Tuning the interface of a minibinder against cofilin 1

The surface of cofilin 1 covered by this 64-residue minibinder is centred on a helix with exposed nonpolar side chains, flanked by the protein's N-terminal tail and a patch of strands and loops. Charged residues lie along its edges. All structures and binding effects described here come from computation, with no measurement behind them.

The target sequence is: MASGVAVSDGVIQVFNDMKVRKASTPEEVKKRKKAVLFCLSEDKRNIILEEGKEILVGDVGETVDDPYLHFVKMLPESDCRYALYDATYETKESKKEDLVFVFWAPDCAPLKSKMIYASSKDAIKKKLTGIKHELQATCYEEVKDRCTLAQKLGGNAVVSLEGKPL

The starting binder sequence is: GDSPRIRRQKALFKRALKKHFGPRMTDEAAEFVLEMAIKMGVFAEYIEHGQGDVDRLVAFIASQ

A model of the two together, with the target as the first chain:
Amino acid sequence: MASGVAVSDGVIQVFNDMKVRKASTPEEVKKRKKAVLFCLSEDKRNIILEEGKEILVGDVGETVDDPYLHFVKMLPESDCRYALYDATYETKESKKEDLVFVFWAPDCAPLKSKMIYASSKDAIKKKLTGIKHELQATCYEEVKDRCTLAQKLGGNAVVSLEGKPL
Amino acid sequence: GDSPRIRRQKALFKRALKKHFGPRMTDEAAEFVLEMAIKMGVFAEYIEHGQGDVDRLVAFIASQ
């Protein structure tokens, strides 16, 4: 197996757009991505942005009531994914917003898929410069638990995630 | 827990992963894959019924 899975420019561009959070009109803010998935291309040579698998900031409170639950439901049962999730959370002192890199490796995914994604993870993270938080999960019960994500974001200091108390 | 034999076989499995996938297969990634192989029963079946050639096992899985 060749070990050189590359990261597509589309993935890097989306990450940079989500990280920078440029000053924008209200309409531009609505189009900003809240969550995206990345997957292997058909030829398995690249990690690419998965079409149709996103949450926009403008969806929250409109078509998406609970963005974290919606994000979890986007994760496929039987294959691996990477993801970026822009988490809004609170501590006693402040409201915060941080980008989380997710490695989803569900129990039912083929072991080959787990090998490819596990061996590619560090190469991808190097392209996503400045990412501070990572969540790695193998089952829906683990990732659905808001406390799991909260622990990665700020441990016991986190009191709410996406407007919902822990 | 693990017997010396099981500890050796786990180490050989991770070494085979690093050999097959190269430097991108970090220690952390190899440990994760081993954990998944154990959870899925692949490692236990290999230990009980395999030919003792873990390099071939890793290559077989990767060729799926």

At the outset, binder Leu17, Phe21, Val33, Met40, Val42 and Ile61 gather around Leu111 and Met115 of the target helix. Binder Arg24 reaches the tail, Phe32 rests on the neighbouring patch, and Glu28 and Lys39 pair with target Lys121 and Asp107, respectively. Each variant is made from the working design, meaning the best sequence so far, and is compared with it.

The first variant carries p.Ala62Asn in the binder's fourth helix, where alanine only grazes target Lys112. Predicted binding is essentially unchanged, and the replacement is not kept. Asparagine grazes the same lysine, while binder Ile61 loses contact with target Leu111. The position is probably too peripheral for the added amide to find a useful partner.

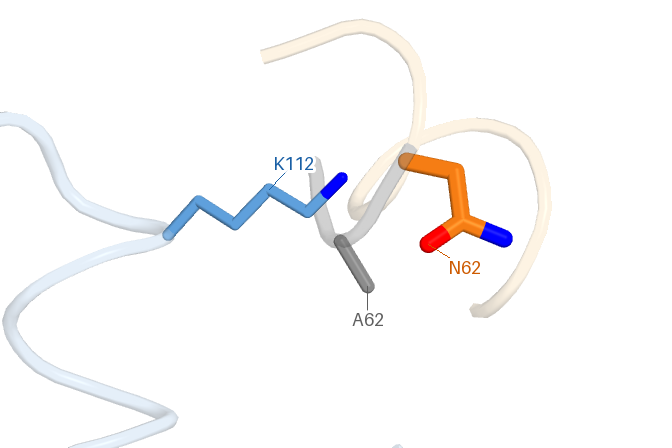
The p.Ala62Asn replacement is shown near target Lys112, with the old side chain in gray, the new one in orange and the target in blue. Each close-up shows one of several predicted models, with close polar atoms joined by dashes; the text counts only contacts that most of the models share.

Next come p.Met25Gln, p.Phe32His and p.Lys39Ser together. Binder Met25, in a loop, lies against target Ser119. On the binder's second helix, Phe32 covers target Phe103, Ala105 and Thr138, and Lys39 forms a salt bridge with target Asp107. Predicted binding is much weaker, and no reliable bound arrangement emerges. Making two nonpolar side chains more polar could be costly, as could removing a charge pair, but their effects cannot be separated here.

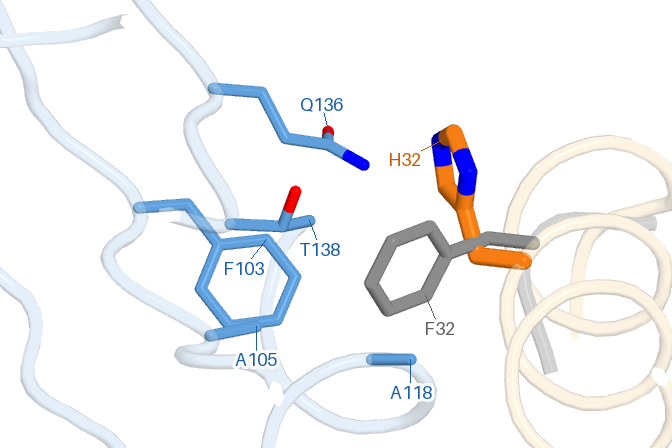
With the variant overlaid on the working design's pose, p.Phe32His appears among target Phe103, Ala105, Ala118, Gln136 and Thr138.

A single replacement, p.Lys39Asn, changes the binder lysine that pairs with target Asp107. It is expected to reduce affinity sharply, and the binder's placement becomes uncertain. Asparagine is shorter and uncharged, so the likely cause is loss of the reach and positive charge that suit the aspartate.

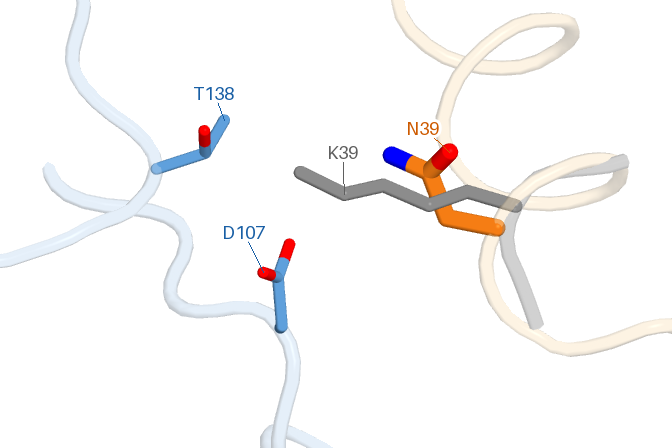
Binder p.Lys39Asn is shown with target Asp107 and Thr138.

Another variant combines p.Phe21Trp, p.Ala29Ile and p.Ala62Gly. Phe21, on the binder's first helix, contacts target Met115 and Ser119 and makes a backbone hydrogen bond to target Ser3. Binder Ala29, on the second helix, faces target Ala118, and binder Ala62 brushes target Lys112. The combination is expected to hurt badly, leaving no dependable picture of the complex. Tryptophan and isoleucine may crowd closely fitting surfaces, and glycine may loosen its helix, though none can be singled out.

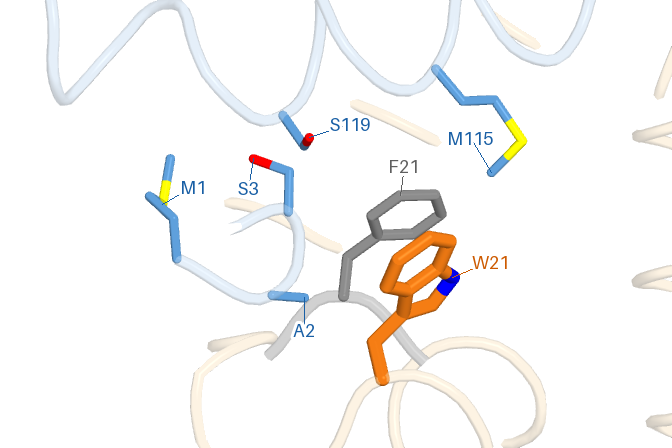
Binder p.Phe21Trp is shown with target Met1, Ala2, Ser3, Met115 and Ser119.

The replacements p.Leu17Tyr, p.Phe21Ile and p.Arg24Gln alter the binder's first helix and the following loop. Leu17 and Phe21 both touch target Met115. Arg24 hydrogen bonds to the backbone of target Ser3 and Val5 and also lies against target Gly4 and Ala123. Here predicted binding is far weaker, with the complex too uncertain to read new contacts from. Reshaping the cluster around the methionine is one plausible cause, but the simultaneous loop change leaves this open.

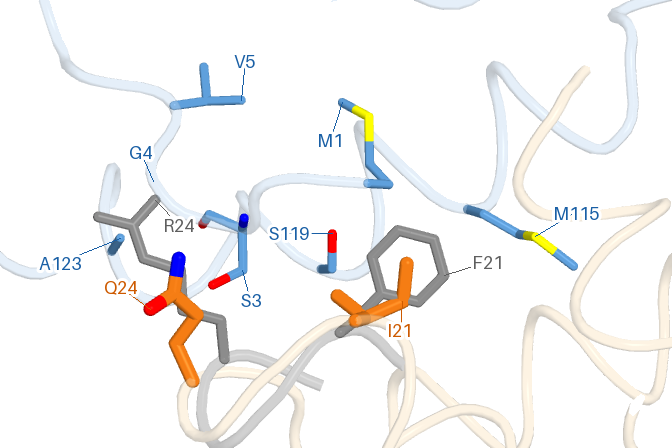
An overlay on the working design's pose shows p.Arg24Gln and p.Phe21Ile near target Ser3, Val5, Met115, Ser119 and Ala123.

With p.Lys39Ile, the binder's partner for target Asp107 becomes a branched hydrocarbon. This is expected to reduce affinity greatly, and the binder again cannot be placed with confidence. Since both a polar and a nonpolar neutral residue fare poorly here, the missing salt bridge is the simplest shared explanation.

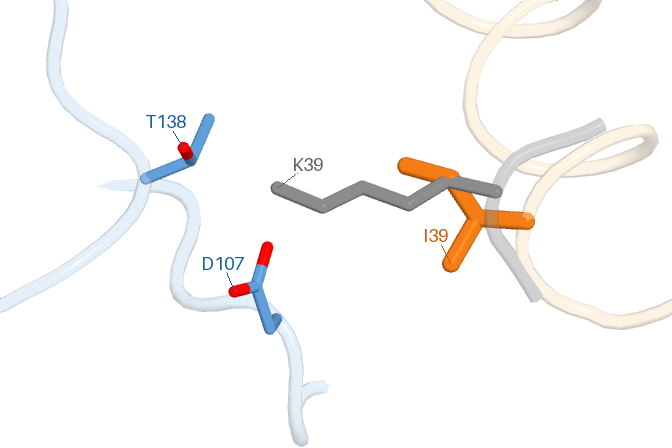
Binder p.Lys39Ile, overlaid on the working design's pose, is shown beside target Asp107 and Thr138.

One position along, p.Met40Gln changes a binder methionine that rests on target Leu111. Predicted binding is weaker. Glutamine gains a hydrogen bond to target Lys114 but gives up the leucine contact. A hydrogen bond that must compete with water probably does not repay the lost nonpolar packing.

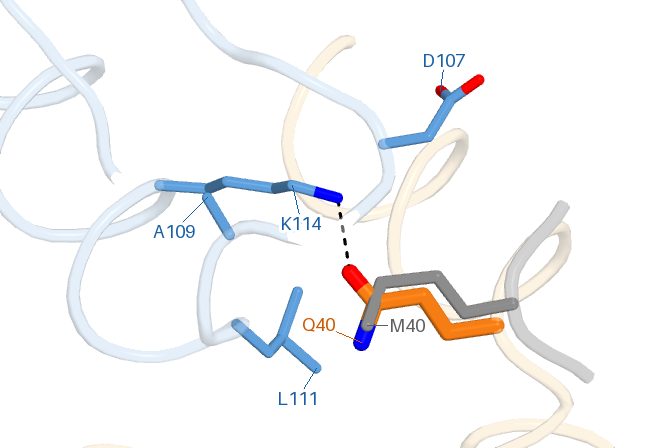
Binder p.Met40Gln is shown with target Asp107, Ala109, Leu111 and Lys114.

The second helix next receives p.Ala29Gln, p.Phe32Tyr and p.Met40Ala. The original residues touch target Ala118, the patch around Phe103, and Leu111, respectively. Together the replacements are expected to hurt severely, and no trustworthy contacts can be assigned. Glutamine may be too large for the alanine's space, tyrosine may bury an unpaired hydroxyl, and alanine may leave the leucine uncovered. Any of these could contribute.

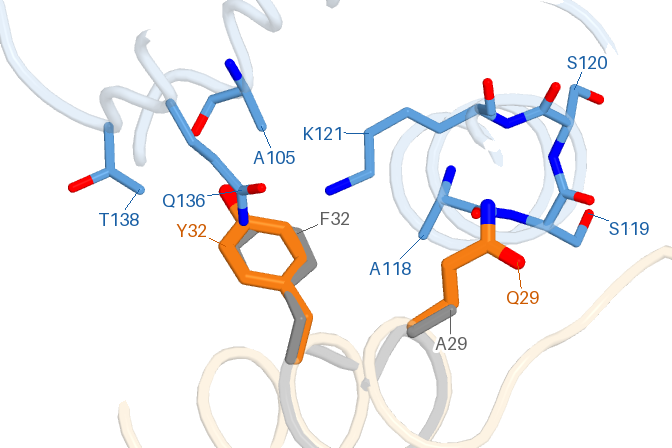
An overlay on the working design's pose shows p.Phe32Tyr and p.Ala29Gln with target Ala105, Ala118, Lys121, Gln136 and Thr138.

A further variant joins p.Phe32Thr with p.Ala62Trp and p.Gln64Trp. Binder Phe32 covers the patch around target Phe103, whereas binder Ala62 and the terminal Gln64 merely skim target Lys112. Predicted binding is much weaker, with no well-defined complex. Threonine probably cannot cover what a phenyl ring does, although the bulky tryptophans could also be responsible.

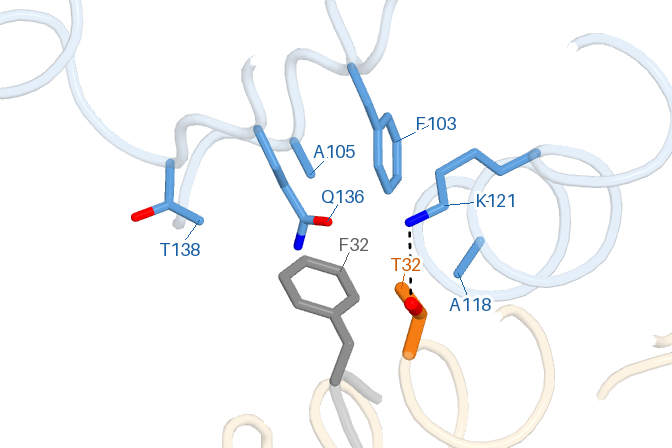
Binder p.Phe32Thr is shown among target Phe103, Ala105, Ala118, Lys121, Gln136 and Thr138.

The next set is p.His20Trp, p.Thr26His and p.Ile61Leu. In the binder, His20 on the first helix has no lasting target contact, Thr26 in the loop touches target Asp122, and Ile61 on the fourth helix meets target Leu111 and Met115. This set is expected to reduce affinity steeply. The bound position is unresolved, so contacts cannot show why. Even leucine for isoleucine changes branching and might disturb a close fit, but it is not tested alone.

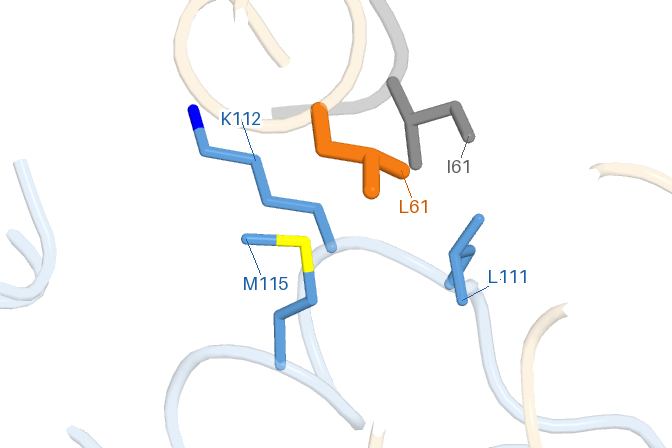
Binder p.Ile61Leu is shown with target Leu111, Lys112 and Met115.

Still on the starting sequence, p.Met36Gln changes a second-helix methionine that lies along target Lys114. Predicted binding is stronger, and this variant becomes the working design. Glutamine keeps the packing and adds a hydrogen bond to the same lysine, whose hydrocarbon stem and charged tip seem well matched by a long, polar-ended neighbour. The same substitution at binder position 40 traded packing for a hydrogen bond, whereas here it provides both.

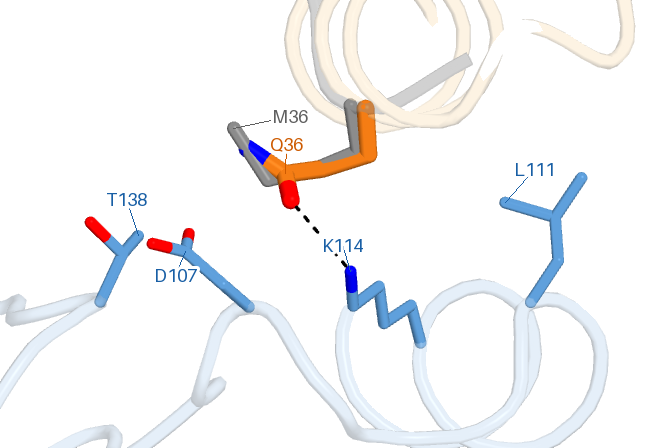
Binder p.Met36Gln is shown with target Asp107, Leu111, Lys114 and Thr138.

On this background, p.Leu17Phe enlarges a binder side chain that touches target Met115. The replacement is expected to hurt considerably and is dropped. Phenylalanine still meets the methionine, and binder Phe32 and Gln64 gain contacts with target Ala118 and Lys112, respectively. However, binder Phe21 loses its packing against target Ser119, and binder Arg24 against target Gly4 and Ala123. The larger ring may shift the binder into a less favorable seat.

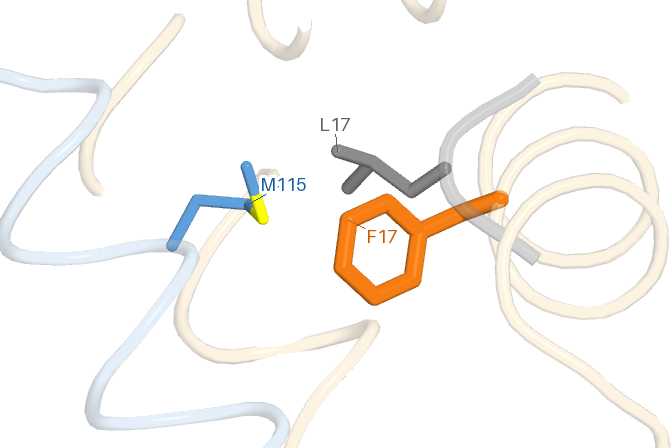
Binder p.Leu17Phe is shown beside target Met115.

The following variant introduces p.Gly1Ser at the binder's N terminus, p.His20Ala in its first helix and p.Gly50Ala in its third. None of the original residues touches the target consistently. Predicted binding is much stronger, and all three replacements join Gln36 in the working design.

The new residues also lack steady target contacts, yet the interface shifts. Binder Phe21 gains packing with target Ile116, binder Arg24 with target Ser119, and binder Met25 with target Met115. Meanwhile, binder Val42 and Ile61 leave target Leu111, and binder Ala62 loses a backbone hydrogen bond to target Lys112. These exchanges do not clearly explain the gain. Alanine favors helices more than glycine or histidine does, so a steadier binder fold is a reasonable inference, but no single replacement can take the credit.

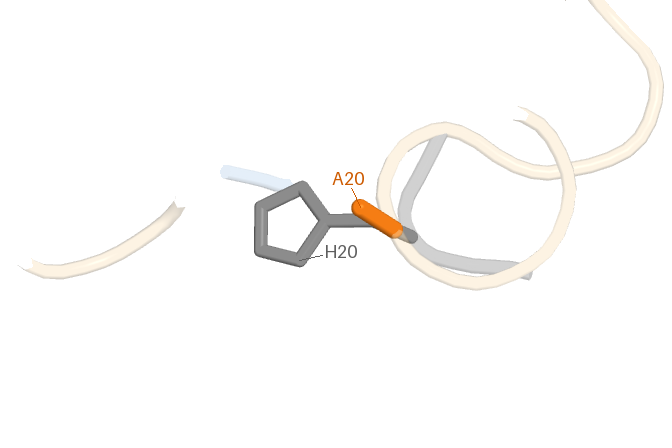
Binder p.His20Ala is shown, with no target residue near enough to be drawn.

With p.Gln36Tyr, an aromatic ring replaces the binder glutamine that lies against target Lys114 and hydrogen bonds to it. This is expected to reduce affinity markedly, so glutamine stays. Tyrosine hydrogen bonds to the backbone of target Asp107 and Ala109 and touches target Asp107, Leu111 and Lys114, while binder Phe32 also reaches that lysine. But the hydrogen bond to Lys114 disappears, and binder Met40 loses both target Leu111 and Lys114. The ring seems to win its contacts by displacing a more useful neighbour.

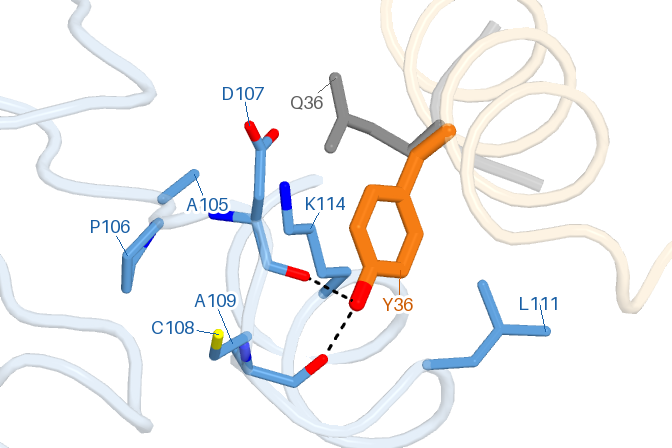
Binder p.Gln36Tyr is shown with the target loop from Ala105 to Ala109, plus Leu111 and Lys114.

Another combination is p.Arg24Pro, p.Thr26Ile and p.Gln36Arg. Binder Arg24 holds the backbone of target Ser3 and Val5 and touches target Ser119 and Ala123. Binder Thr26 now only brushes target Asp122, and binder Gln36 engages target Lys114. Predicted binding stays about level, and the working design is retained. Proline makes only glancing contacts, but isoleucine settles against target Asp122. The new arginine forms a salt bridge with target Asp107 and touches target Lys114 and Thr138, and binder Phe32 gains target Gln136. Gains may offset losses, or each effect may simply be small.

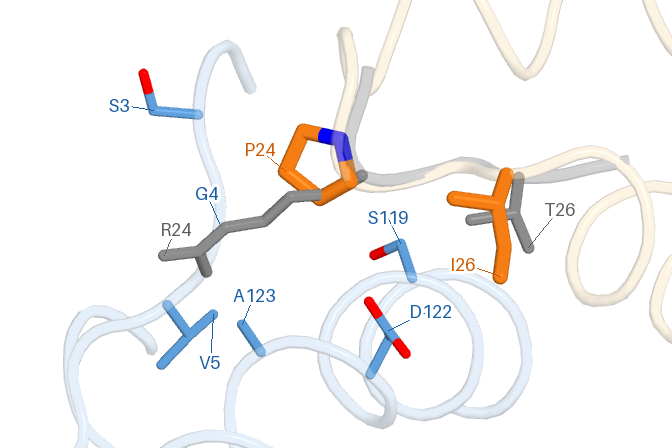
Binder p.Arg24Pro and p.Thr26Ile are shown with target Ser3, Gly4, Val5, Ser119, Asp122 and Ala123.

On its own, p.Arg24Ser shortens the binder arginine that spans the target's tail and helix. Affinity is expected to remain about the same, and the replacement is not adopted. Serine gives up the bonds to the tail and hydrogen bonds to the backbone of target Ser119 instead, while binder Val33 loses target Leu111. Together with the proline variant, this suggests that holding the tail adds little, perhaps because restraining a flexible segment has a cost of its own.

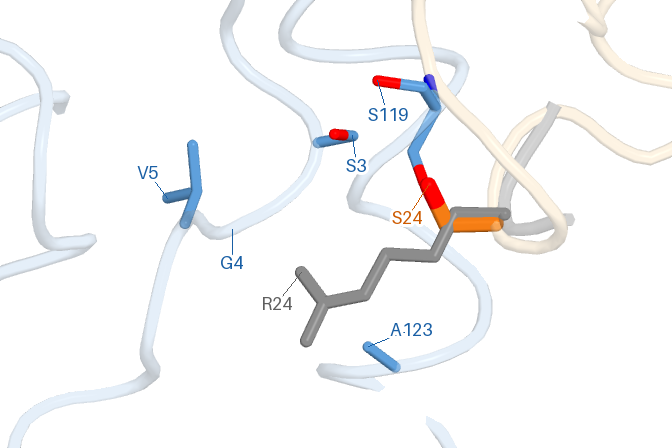
Binder p.Arg24Ser is shown with target Ser3, Gly4, Val5, Ser119 and Ala123.

The best design overall carries p.Gly1Ser, p.His20Ala, p.Met36Gln and p.Gly50Ala. Its predicted binding is much stronger than that of the starting binder, and its interface is modelled with confidence.

Its sequence is: SDSPRIRRQKALFKRALKKAFGPRMTDEAAEFVLEQAIKMGVFAEYIEHAQGDVDRLVAFIASQ

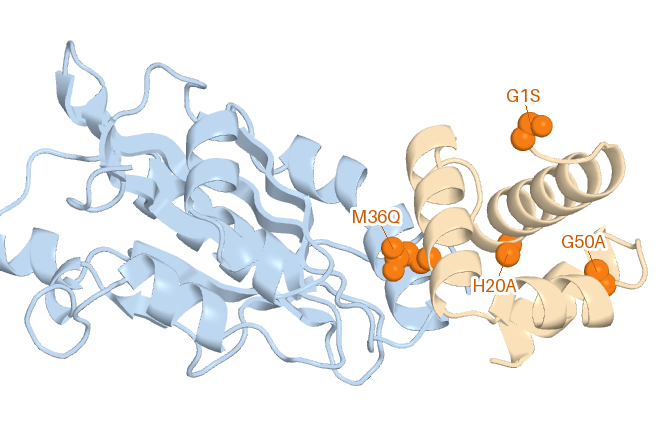
The whole final complex is shown with cofilin 1 in pale blue, the binder in pale orange and the side chains that differ from the start as orange spheres.

For this target, the predictions favor a closely fitted nonpolar surface over Leu111 and Met115, supplied by binder Leu17, Phe21, Met25, Val33, Ala37, Met40, Tyr46 and Ile61. They favor a long, positive side chain at binder position 39, facing target Asp107, and a slender hydrogen-bonding one at position 36, alongside target Lys114. Keeping binder Ala29 small opposite target Ala118, and Phe32 on the patch around target Phe103, also looks prudent, though these were changed only in combinations. Binder position 24 is more forgiving, position 62 accepts asparagine, and helix-favoring residues away from the interface may improve predicted binding.

The predictions argue against neutralizing binder Lys39, placing aromatic rings at binder positions 17 or 36, and exchanging the nonpolar packing of Met40 for a hydrogen bond. On this surface, a new polar contact looks most useful when the packing around it is preserved.